# Substitutions in an antibody Fv against a DUF1653 protein

The target is a DUF1653 domain-containing protein from Betaproteobacteria.

Target sequence: MTPFPIDKPEPGQTFRHTDGGLYRFEGVARDSRDTAPLYIYKHLWPFDPLVWARPAIEWAGRFTAIPLSAVQEAMKGDRVAAQVQVIQAKEARRALPG

Starting Fv, numbered sequentially along each chain: VH: QVQLQESGPGLVKPSETLSLTCTVSGGSISDFDFYWGWIRQPPGKGLEWIGSINYTGRTYYNPSLKSRVTISVDTSKNQFSLKMNSMTAADTAVYYCARTDDDIHYVNGKYLGGYIRYWGQGTLVTVSS VL: QSALTQPPSVSGAPGQRVAISCTGSSANIGAGSAVHWYQQLPRTAPKLLIYGNSVRPSGVPDRFSGSQSGTSASLVITGLQPEDEADYFCQSSYGYSRVAVFGTGTKVTVL

In silico complex, binder last:
């Protein structure tokens, strides 16, 4: 299946994950096993700046576009406090029924 | 709330294939944040991870069991399954199905995910002639 | 490839502190994989107690805490209660894979 994202991100565009982490979209790759589109993205804040991939169909369910200026402002904050907040948000979401 | 229930035979003959199914209720197996897995525990002994699968069918297996284990998913029935070939008396155990949460990224070079949030009740499988 | 090592048993009186070690290797805990802990009451399924080295899920009392250093981790129970008598298992991942590995298990006895 090759679902169409509602809006395809552009390279360099910044996003907030539902749990509060901040990311930059890097581009599209194809899974060599089944050619499904993979979105390539980089974690910016508040955890380690690793590059990740996920199936494109998962993007809209987890990521919302935010301005780069919001990312830059957030990165001036307390990194450890931000990490705690993201972990707490993940825990709250994962503890709910369903 | 999320519940997991194992079903399948409690007795398997040596050399035969074990087939177990886990039915998920109170949640969706199609949620892409989770892996659905199997763990076993011989009576009076410790836990052994068997493997896991996500909604796309991507699997990971315990290397020591990989040659005889197949895990599959049926999203339309909200179920996932374990098949284990060539059963022996050493495979007698309580078999648990489980939901593994795996959307936490690295923190300071450490991978935080891969923990089992929900466990089924377990089903005893005895391998006996 | 081998299980994470835990002491077979620890004991304490009500109100006391017990600690359970979980020792791995450079291939699992030492490679940056976090340690998770499970409590298993007699004849029941395990229950998540601590994840990500030190995070308590909702509903787990604050007398349970976890830590990790080097190739080892520790679960500490303070203010030991009779209901804490159970088997405790640690779990991590092998290397950078999603292949899980459990500890050998520790029986906690409340005296």
């Amino acid at each position: 299946m090759t679902p169409f994202p509602i809006d395809k991100p552009e390279p360099g565009q910044t996003f907030r994950h539902t749990d509060g982490g901040l990311y930059r979209f890097e581009g599209v790759a194809r899974d060599s096993r089944d050619t499904a589109p993979l979105y390539i993205y980089k974690h910016l804040w508040p955890f380690d700046p690793l590059v990740w991939a996920r199936p494109a169909i998962e993007w809209a369910g987890r990521f919302t576009a935010i301005p780069l200026s919001a990312v830059q402002e957030a990165m001036k904050g307390d990194r450890v406090a931000a990490q705690v907040q993201v972990i707490q948000a993940k825990e709250a979401r994962r503890a709910l029924p369903g | 709330q999320v519940q997991l229930q194992e079903s399948g035979p409690g007795l398997v003959k040596p050399s035969e294939t074990l087939s177990l199914t886990c039915t998920v209720s109170g949640g969706s197996i199609s949620d892409f944040d989770f892996y659905w897995g199997w763990i076993r525990q011989p009576p009076g002994k410790g836990l052994e991870w068997i493997g896991s699968i996500n909604y796309t069918g991507r699997t990971y297996y315990n290397p020591s069991l990989k040659s005889r284990v197949t895990i599959s998913v049926d999203t339309s029935k909200n179920q996932f399954s374990l098949k284990m070939n060539s059963m022996t008396a050493a495979d007698t155990a309580v078999y648990y199905c489980a939901r593994t949460d795996d959307d936490i990224h690295y923190v300071n070079g450490k991978y935080l995910g891969g923990y089992i949030r929900y466990w089924g009740q377990g089903t005893l499988v005895t391998v006996s002639s | 490839q081998s299980a994470l090592t835990q002491p077979p048993s620890v004991s304490g009186a009500p109100g006391q502190r017990v600690a359970i070690s979980c020792t791995g290797s450079s291939a699992n805990i030492g490679a940056g994989s976090a340690v998770h802990w499970y409590q298993q009451l007699p004849r029941t399924a395990p229950k998540l107690l601590i994840y990500g080295n030190s995070v308590r899920p909702s509903g787990v009392p604050d007398r349970f805490s976890g830590s990790q250093s080097g190739t080892s981790a520790s679960l500490v129970i303070t203010g030991l209660q009779p209901e804490d008598e159970a088997d405790y298992f640690c779990q991590s991942s092998y290397g950078y894979s999603r292949v899980a590995v459990f500890g050998t298990g520790t029986k906690v006895t409340v005296l």

None of these binders has been made or tested; their structures and binding effects are all predictions.

## Round 1

If heavy-chain R99K/D101G were built, would it bind better than the starting design?

Prediction: Probably not; it would fall short.

Both substitutions lie in CDR-H3, one keeping a positive charge and the other removing a negative one. Neither design can be placed reliably on the target, so contacts cannot explain the loss. The starting design remains the parent, meaning the best design so far.

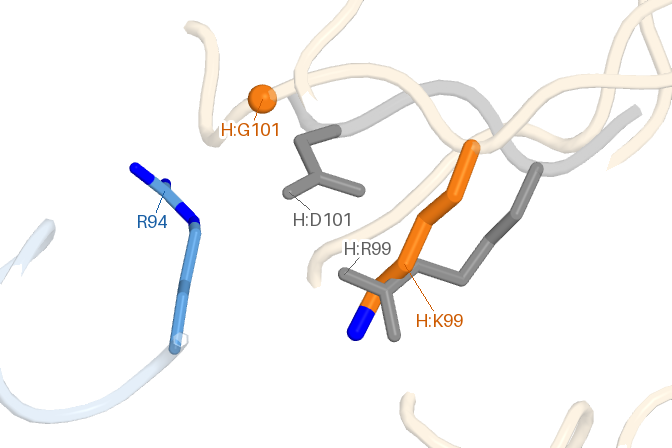
Heavy-chain R99K/D101G near target R94, with old side chains gray, new ones orange and target residues blue. Dashes in these pictures mark polar contacts in a single prediction; the text counts only contacts that most of the models share.

## Round 2

Does heavy-chain D103Q/H105Y bind better or worse than the parent?

Prediction: Worse; binding drops.

CDR-H3 loses an acid and gains a larger ring. Again there is no dependable model of the complex to explain the result.

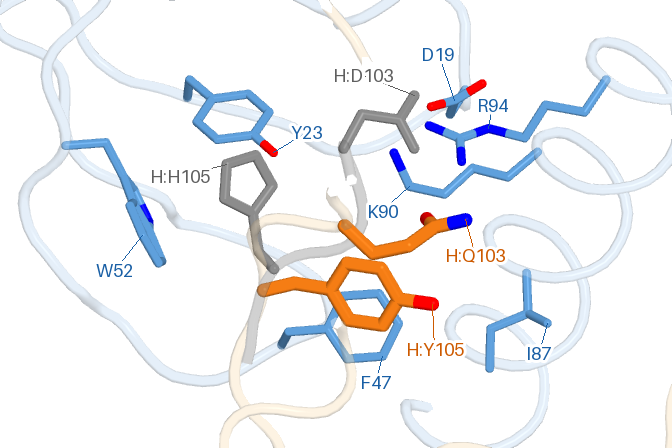
Heavy-chain D103Q/H105Y with target Y23, F47, W52, K90 and R94.

## Round 3

Is binding preserved with heavy-chain I104H and light-chain V55I?

Prediction: Preserved and improved.

The Fv now takes a well-defined position. Heavy-chain H104 in CDR-H3 rests against target W52, while light-chain I55 in CDR-L2 meets I87 on a target helix. Either patch of packing could contribute, and both substitutions are carried forward.

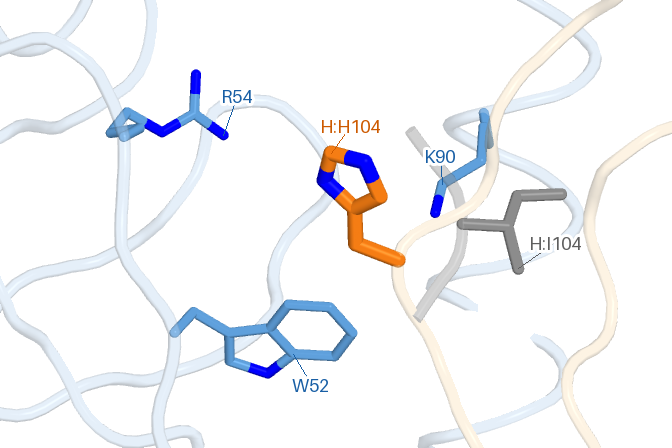
Heavy-chain I104H with target W52, R54 and K90.

## Round 4

Heavy-chain D33Y/R99H and the parent bind about equally: true or false?

Prediction: False; the variant binds far worse.

In the parent, heavy-chain D33 in CDR-H1 forms salt bridges with target R62, R93 and R94, whereas heavy-chain R99 only grazes target R94. The variant has no reliable placement. Removing an acid from an arginine cluster is the likelier cause.

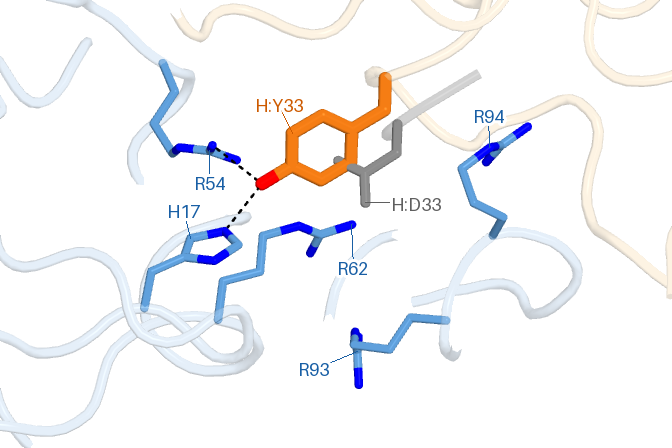
Heavy-chain D33Y with target R62, R93 and R94.

## Round 5

What is heavy-chain Y55N/R117E likely to do to binding?

Prediction: Diminish it greatly.

The parent's heavy-chain Y55 in CDR-H2 hydrogen-bonds to target E58, and its R117 in CDR-H3 pairs with target E91. Asparagine may be too short for the first contact, and glutamate may turn the second into repulsion, but the variant's position is too uncertain to tell.

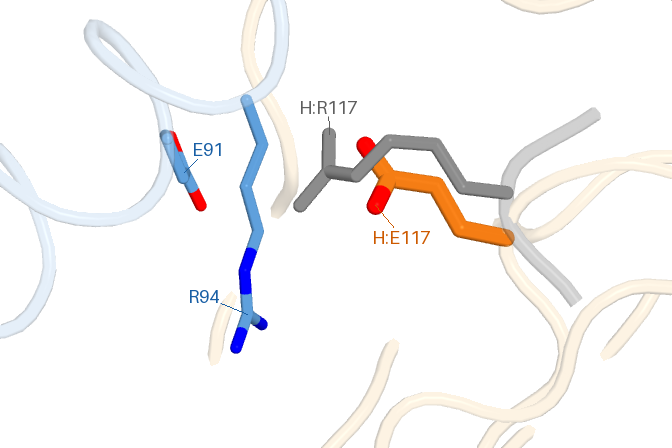
Heavy-chain R117E with target E91 and R94.

## Round 6

Would heavy-chain G26D/Y55K beat the parent at binding?

Prediction: Probably not; it would fall far short.

Heavy-chain G26 in CDR-H1 shares a backbone hydrogen bond with target G98, and heavy-chain Y55 bonds to target E58. With both replaced, no clear binding mode emerges. Lysine could in principle pair with glutamate, but opposite charges also need suitable geometry.

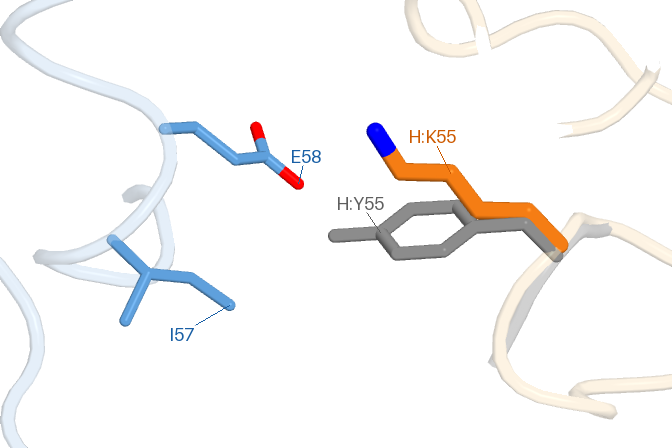
Heavy-chain Y55K, laid onto the parent's pose, with target I57 and E58.

## Round 7

Is heavy-chain F32Y/D101W a better or worse binder than the parent?

Prediction: Worse; binding drops sharply.

Heavy-chain F32 in CDR-H1 lies against target E58 and R62, and heavy-chain D101 forms a salt bridge with target R94. The variant cannot be positioned with confidence. Trading that acid for a bulky ring plausibly costs more than adding a hydroxyl, though the two are not separated.

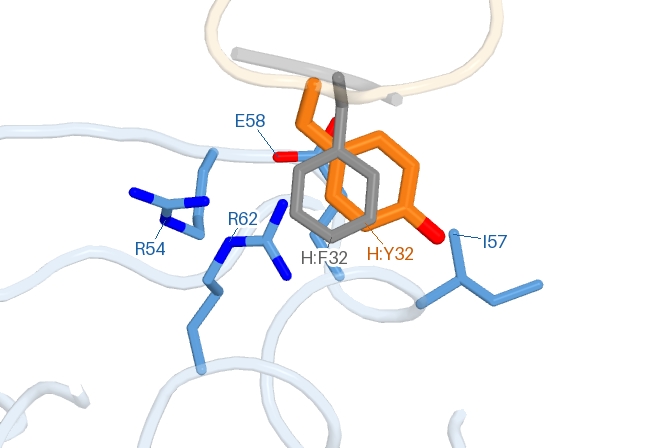
Heavy-chain F32Y with target R54, I57, E58 and R62.

## Round 8

Does binding hold up with heavy-chain Y55K/Y118L?

Prediction: No, it is reduced.

Heavy-chain K55 gives up the bond to target E58 and sits near target R62, a like charge. In CDR-H3, L118 loses the tyrosine's hydrogen bond to the target R94 backbone. Heavy-chain D31 and F32 also lose their hold on target R62, although heavy-chain H105 gains packing against target K90. Repulsion and lost hydrogen bonds may both contribute.

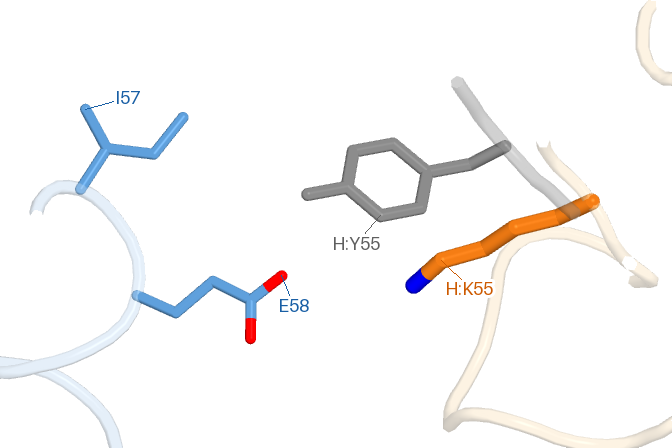
Heavy-chain Y55K with target I57 and E58.

## Round 9

Heavy-chain G27N/V107I binds about as well as the parent: true or false?

Prediction: True, about equally.

In CDR-H1, N27 loses a glancing contact with target G98. In CDR-H3, I107 keeps valine's packing against target F47 and also reaches target Q83. The extra contact brings no clear net gain, and the parent stays.

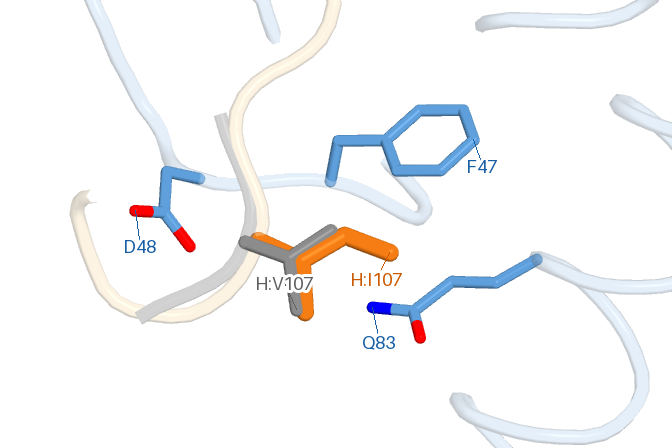
Heavy-chain V107I with target F47, D48 and Q83.

## Round 10

How is heavy-chain H105F/Y106L likely to affect binding?

Prediction: It should enhance it.

Heavy-chain F105 keeps histidine's contact with target F47 and adds target K90. Heavy-chain L106 lets go of target W52 but retains packing against target D48 and L50, along with the backbone bond to D48. The heavy-chain H104 backbone gains a hydrogen bond to target Y23. A less polar ring beside a smaller neighbor may seat the loop better on this largely hydrophobic surface. The variant becomes the parent.

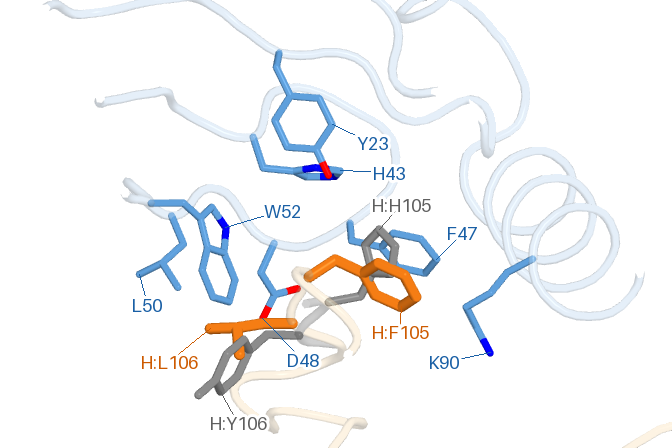
Heavy-chain H105F/Y106L with target Y23, F47, D48, L50, W52 and K90.

## Round 11

If built, would heavy-chain H104V/L106Y outdo the parent?

Prediction: Probably not; it would bind far more weakly.

Heavy-chain V104 still touches target W52 but loses the hydrogen bonds to target R54 and Y23. Heavy-chain Y106 regains contact with W52, while light-chain Y51 loses its bond to target K90. Valine has no polar side-chain atoms, which suggests that packing alone does not replace histidine, though the returning tyrosine may share the blame.

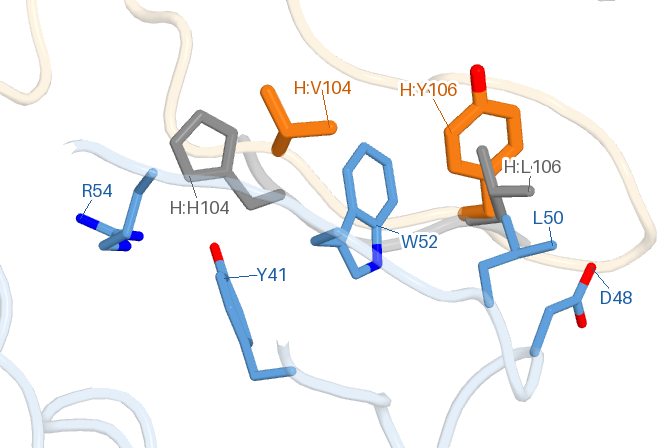
Heavy-chain H104V/L106Y with target D48, L50, W52 and R54.

## Round 12

Would heavy-chain R58N/L106F bind better or worse than the parent?

Prediction: Worse; binding weakens.

Heavy-chain R58 in CDR-H2 forms a salt bridge with target D31 despite the nearby target R33; asparagine makes no lasting contact. Heavy-chain F106 adds packing against target W52, but the CDR-H3 backbone loses bonds to target Y23 and R94. Those bonds also vanish in round 11, hinting that a ring here shifts the loop.

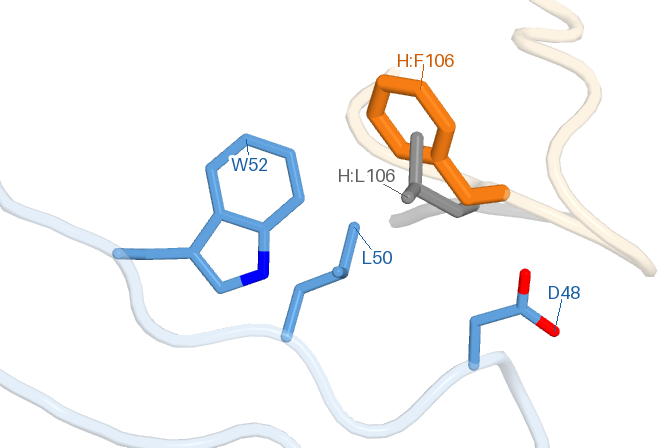
Heavy-chain L106F with target D48, L50 and W52.

## Round 13

Is binding maintained with heavy-chain F105N and light-chain S58P?

Prediction: No, it is reduced.

Heavy-chain N105 touches target F47 but no longer K90, and heavy-chain H104 and Y115 lose hydrogen bonds to the target. Light-chain P58 in CDR-L2 presses against target E91, which serine only brushes. The missing phenyl ring may have been bracing CDR-H3, although an effect of the proline cannot be excluded.

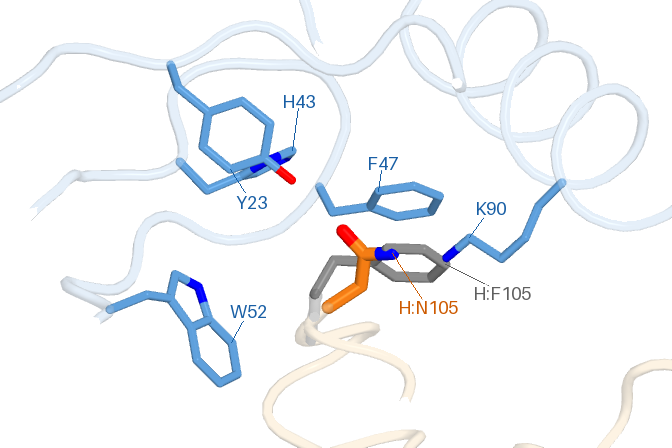
Heavy-chain F105N with target Y23, F47 and K90.

## Round 14

Heavy-chain D31Y/D102S matches the parent in binding: true or false?

Prediction: False; the variant binds much worse.

Heavy-chain Y31 replaces a salt bridge to target R62 with a hydrogen bond and packing, and heavy-chain Y55 loses its bond to target E58. Heavy-chain S102 keeps the backbone bond to target R94. Removing two acids probably makes the Fv a poorer match for this basic surface.

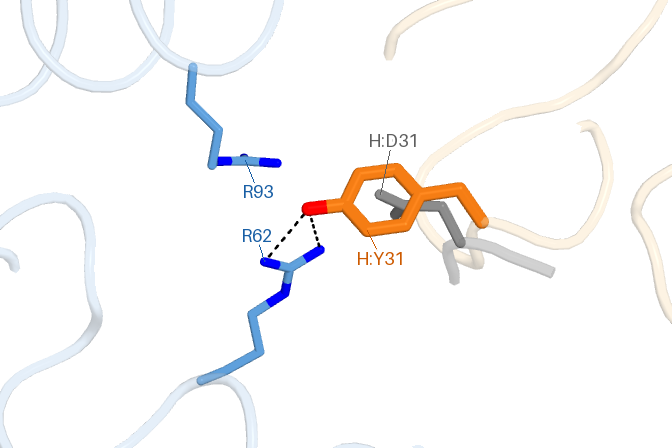
Heavy-chain D31Y with target R62 and R93.

## Round 15

What should heavy-chain D33Y/Y111M do to binding?

Prediction: Likely diminish it severely.

Heavy-chain Y33 bonds to target T18 and leans on target R93, but aspartate's salt bridges are gone. Nearby contacts rearrange, and heavy-chain D31 loses its bridge to target R62. In CDR-H3, M111 packs more closely against target W52. As in round 4, the lost charge is the likely problem.

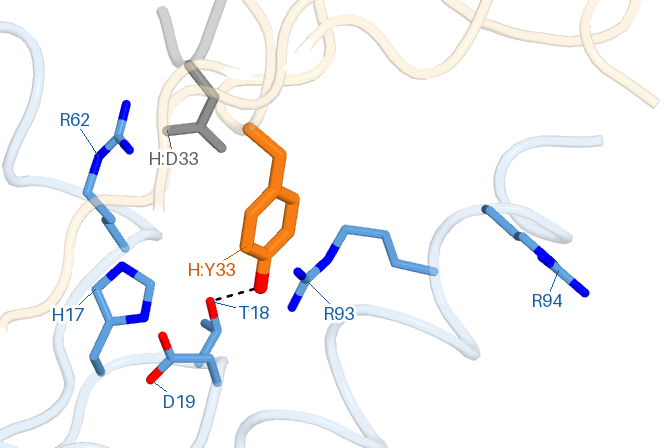
Heavy-chain D33Y with target T18, R62, R93 and R94.

## Round 16

Would heavy-chain L106M/L112I bind more tightly than the parent?

Prediction: Probably not; they would be about even.

Heavy-chain M106 reproduces leucine's contacts with target D48 and L50, as a flexible nonpolar side chain might. Heavy-chain I112 just reaches target I87, and heavy-chain D102 loses its backbone bond to target R94. The parent is kept.

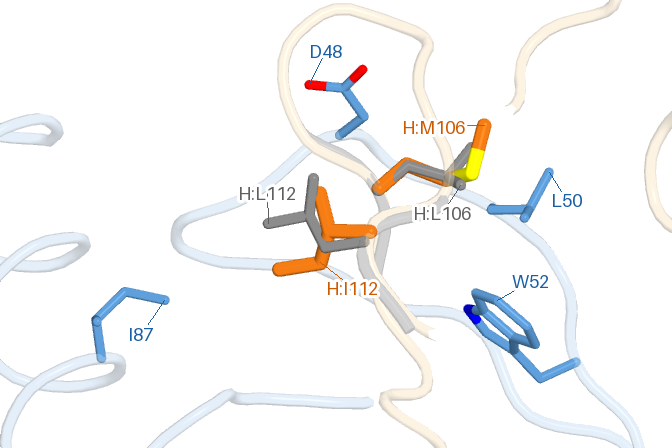
Heavy-chain L106M/L112I with target D48, L50, W52 and I87.

## Round 17

How does heavy-chain D103A/V107Y compare with the parent at binding the target?

Prediction: It does worse; binding declines.

Heavy-chain A103 still touches target K90 but cannot form aspartate's salt bridges to K90 and R94. Heavy-chain Y115 and light-chain Y51 also lose their bonds to that lysine. Heavy-chain Y107 meets target F47 and Q83, as isoleucine does in round 9, so suspicion falls mainly on the lost acid.

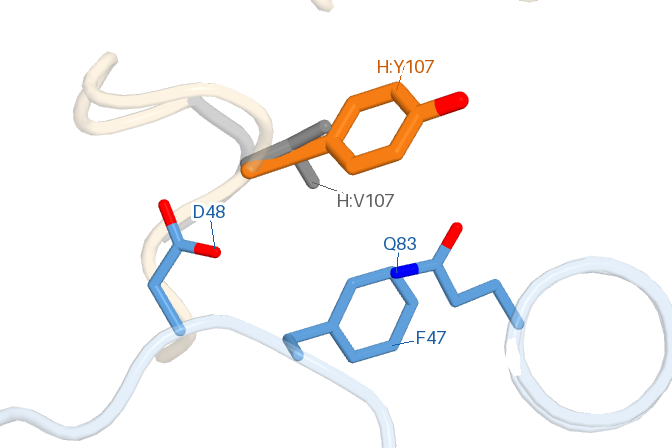
Heavy-chain V107Y with target F47, D48 and Q83.

## Round 18

Is binding preserved with heavy-chain K110Y/R117P?

Prediction: Preserved and improved.

Heavy-chain P117 gives up arginine's salt bridge to target E91 and contacts with target R94, but removes a positive charge near target K90 and nestles against target L96 and P97. Light-chain Y51 gains packing against L96, while heavy-chain F105 loses it against K90. Neither residue at heavy-chain 110 makes sustained contact. Nonpolar packing and reduced positive charge may both help, and both substitutions are kept.

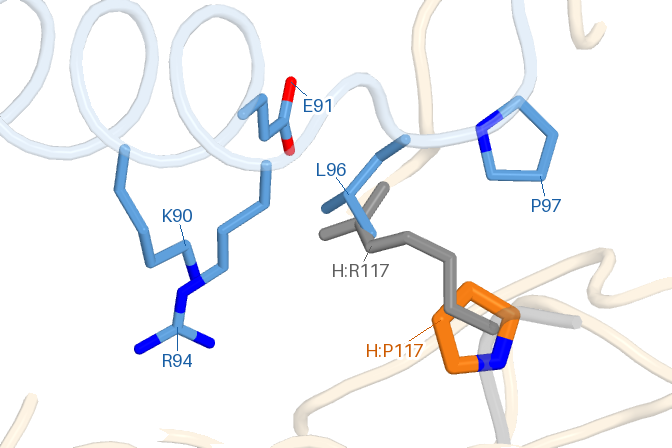
Heavy-chain R117P with target K90, E91, R94, L96 and P97.

## What this target wants

The best design carries heavy-chain I104H/H105F/Y106L/K110Y/R117P and light-chain V55I. It has a confidently modelled interface and is predicted to bind far better than the start.

Final Fv: VH: QVQLQESGPGLVKPSETLSLTCTVSGGSISDFDFYWGWIRQPPGKGLEWIGSINYTGRTYYNPSLKSRVTISVDTSKNQFSLKMNSMTAADTAVYYCARTDDDHFLVNGYYLGGYIPYWGQGTLVTVSS VL: QSALTQPPSVSGAPGQRVAISCTGSSANIGAGSAVHWYQQLPRTAPKLLIYGNSIRPSGVPDRFSGSQSGTSASLVITGLQPEDEADYFCQSSYGYSRVAVFGTGTKVTVL

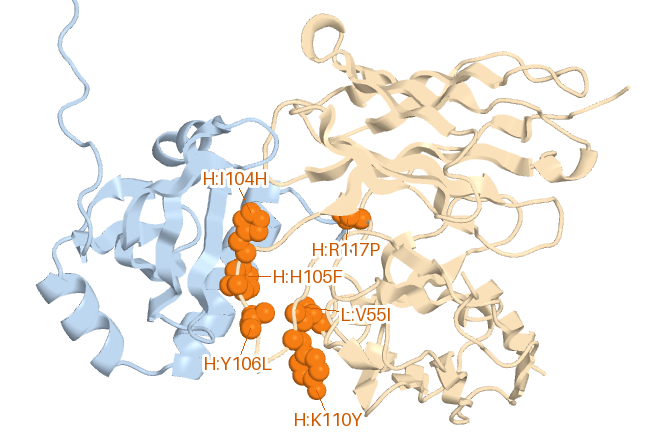
The final complex, with the target pale blue, the binder pale orange and side chains that differ from the start as orange spheres.

Because substitutions come in pairs, preferences at single positions are inferences. The predictions favor acids facing the target's basic helices: heavy-chain D31, D33, D101 and D103 together engage target R62, K90, R93 and R94. Every variant that removes one fares worse.

Along target F47, L50 and W52, the predictions favor a closely fitted CDR-H3, with hydrogen-bonding histidine at heavy-chain 104, phenylalanine at 105, leucine or methionine at 106, and valine or isoleucine at 107. Heavy-chain P117 appears to suit target L96 and P97. The models also support keeping heavy-chain F32 and Y55 against target E58, and heavy-chain R58 opposite target D31.

On the heavy chain, the predictions argue against trading acids for aromatic bulk, placing a ring at 106, or putting lysine at 55 near target R62.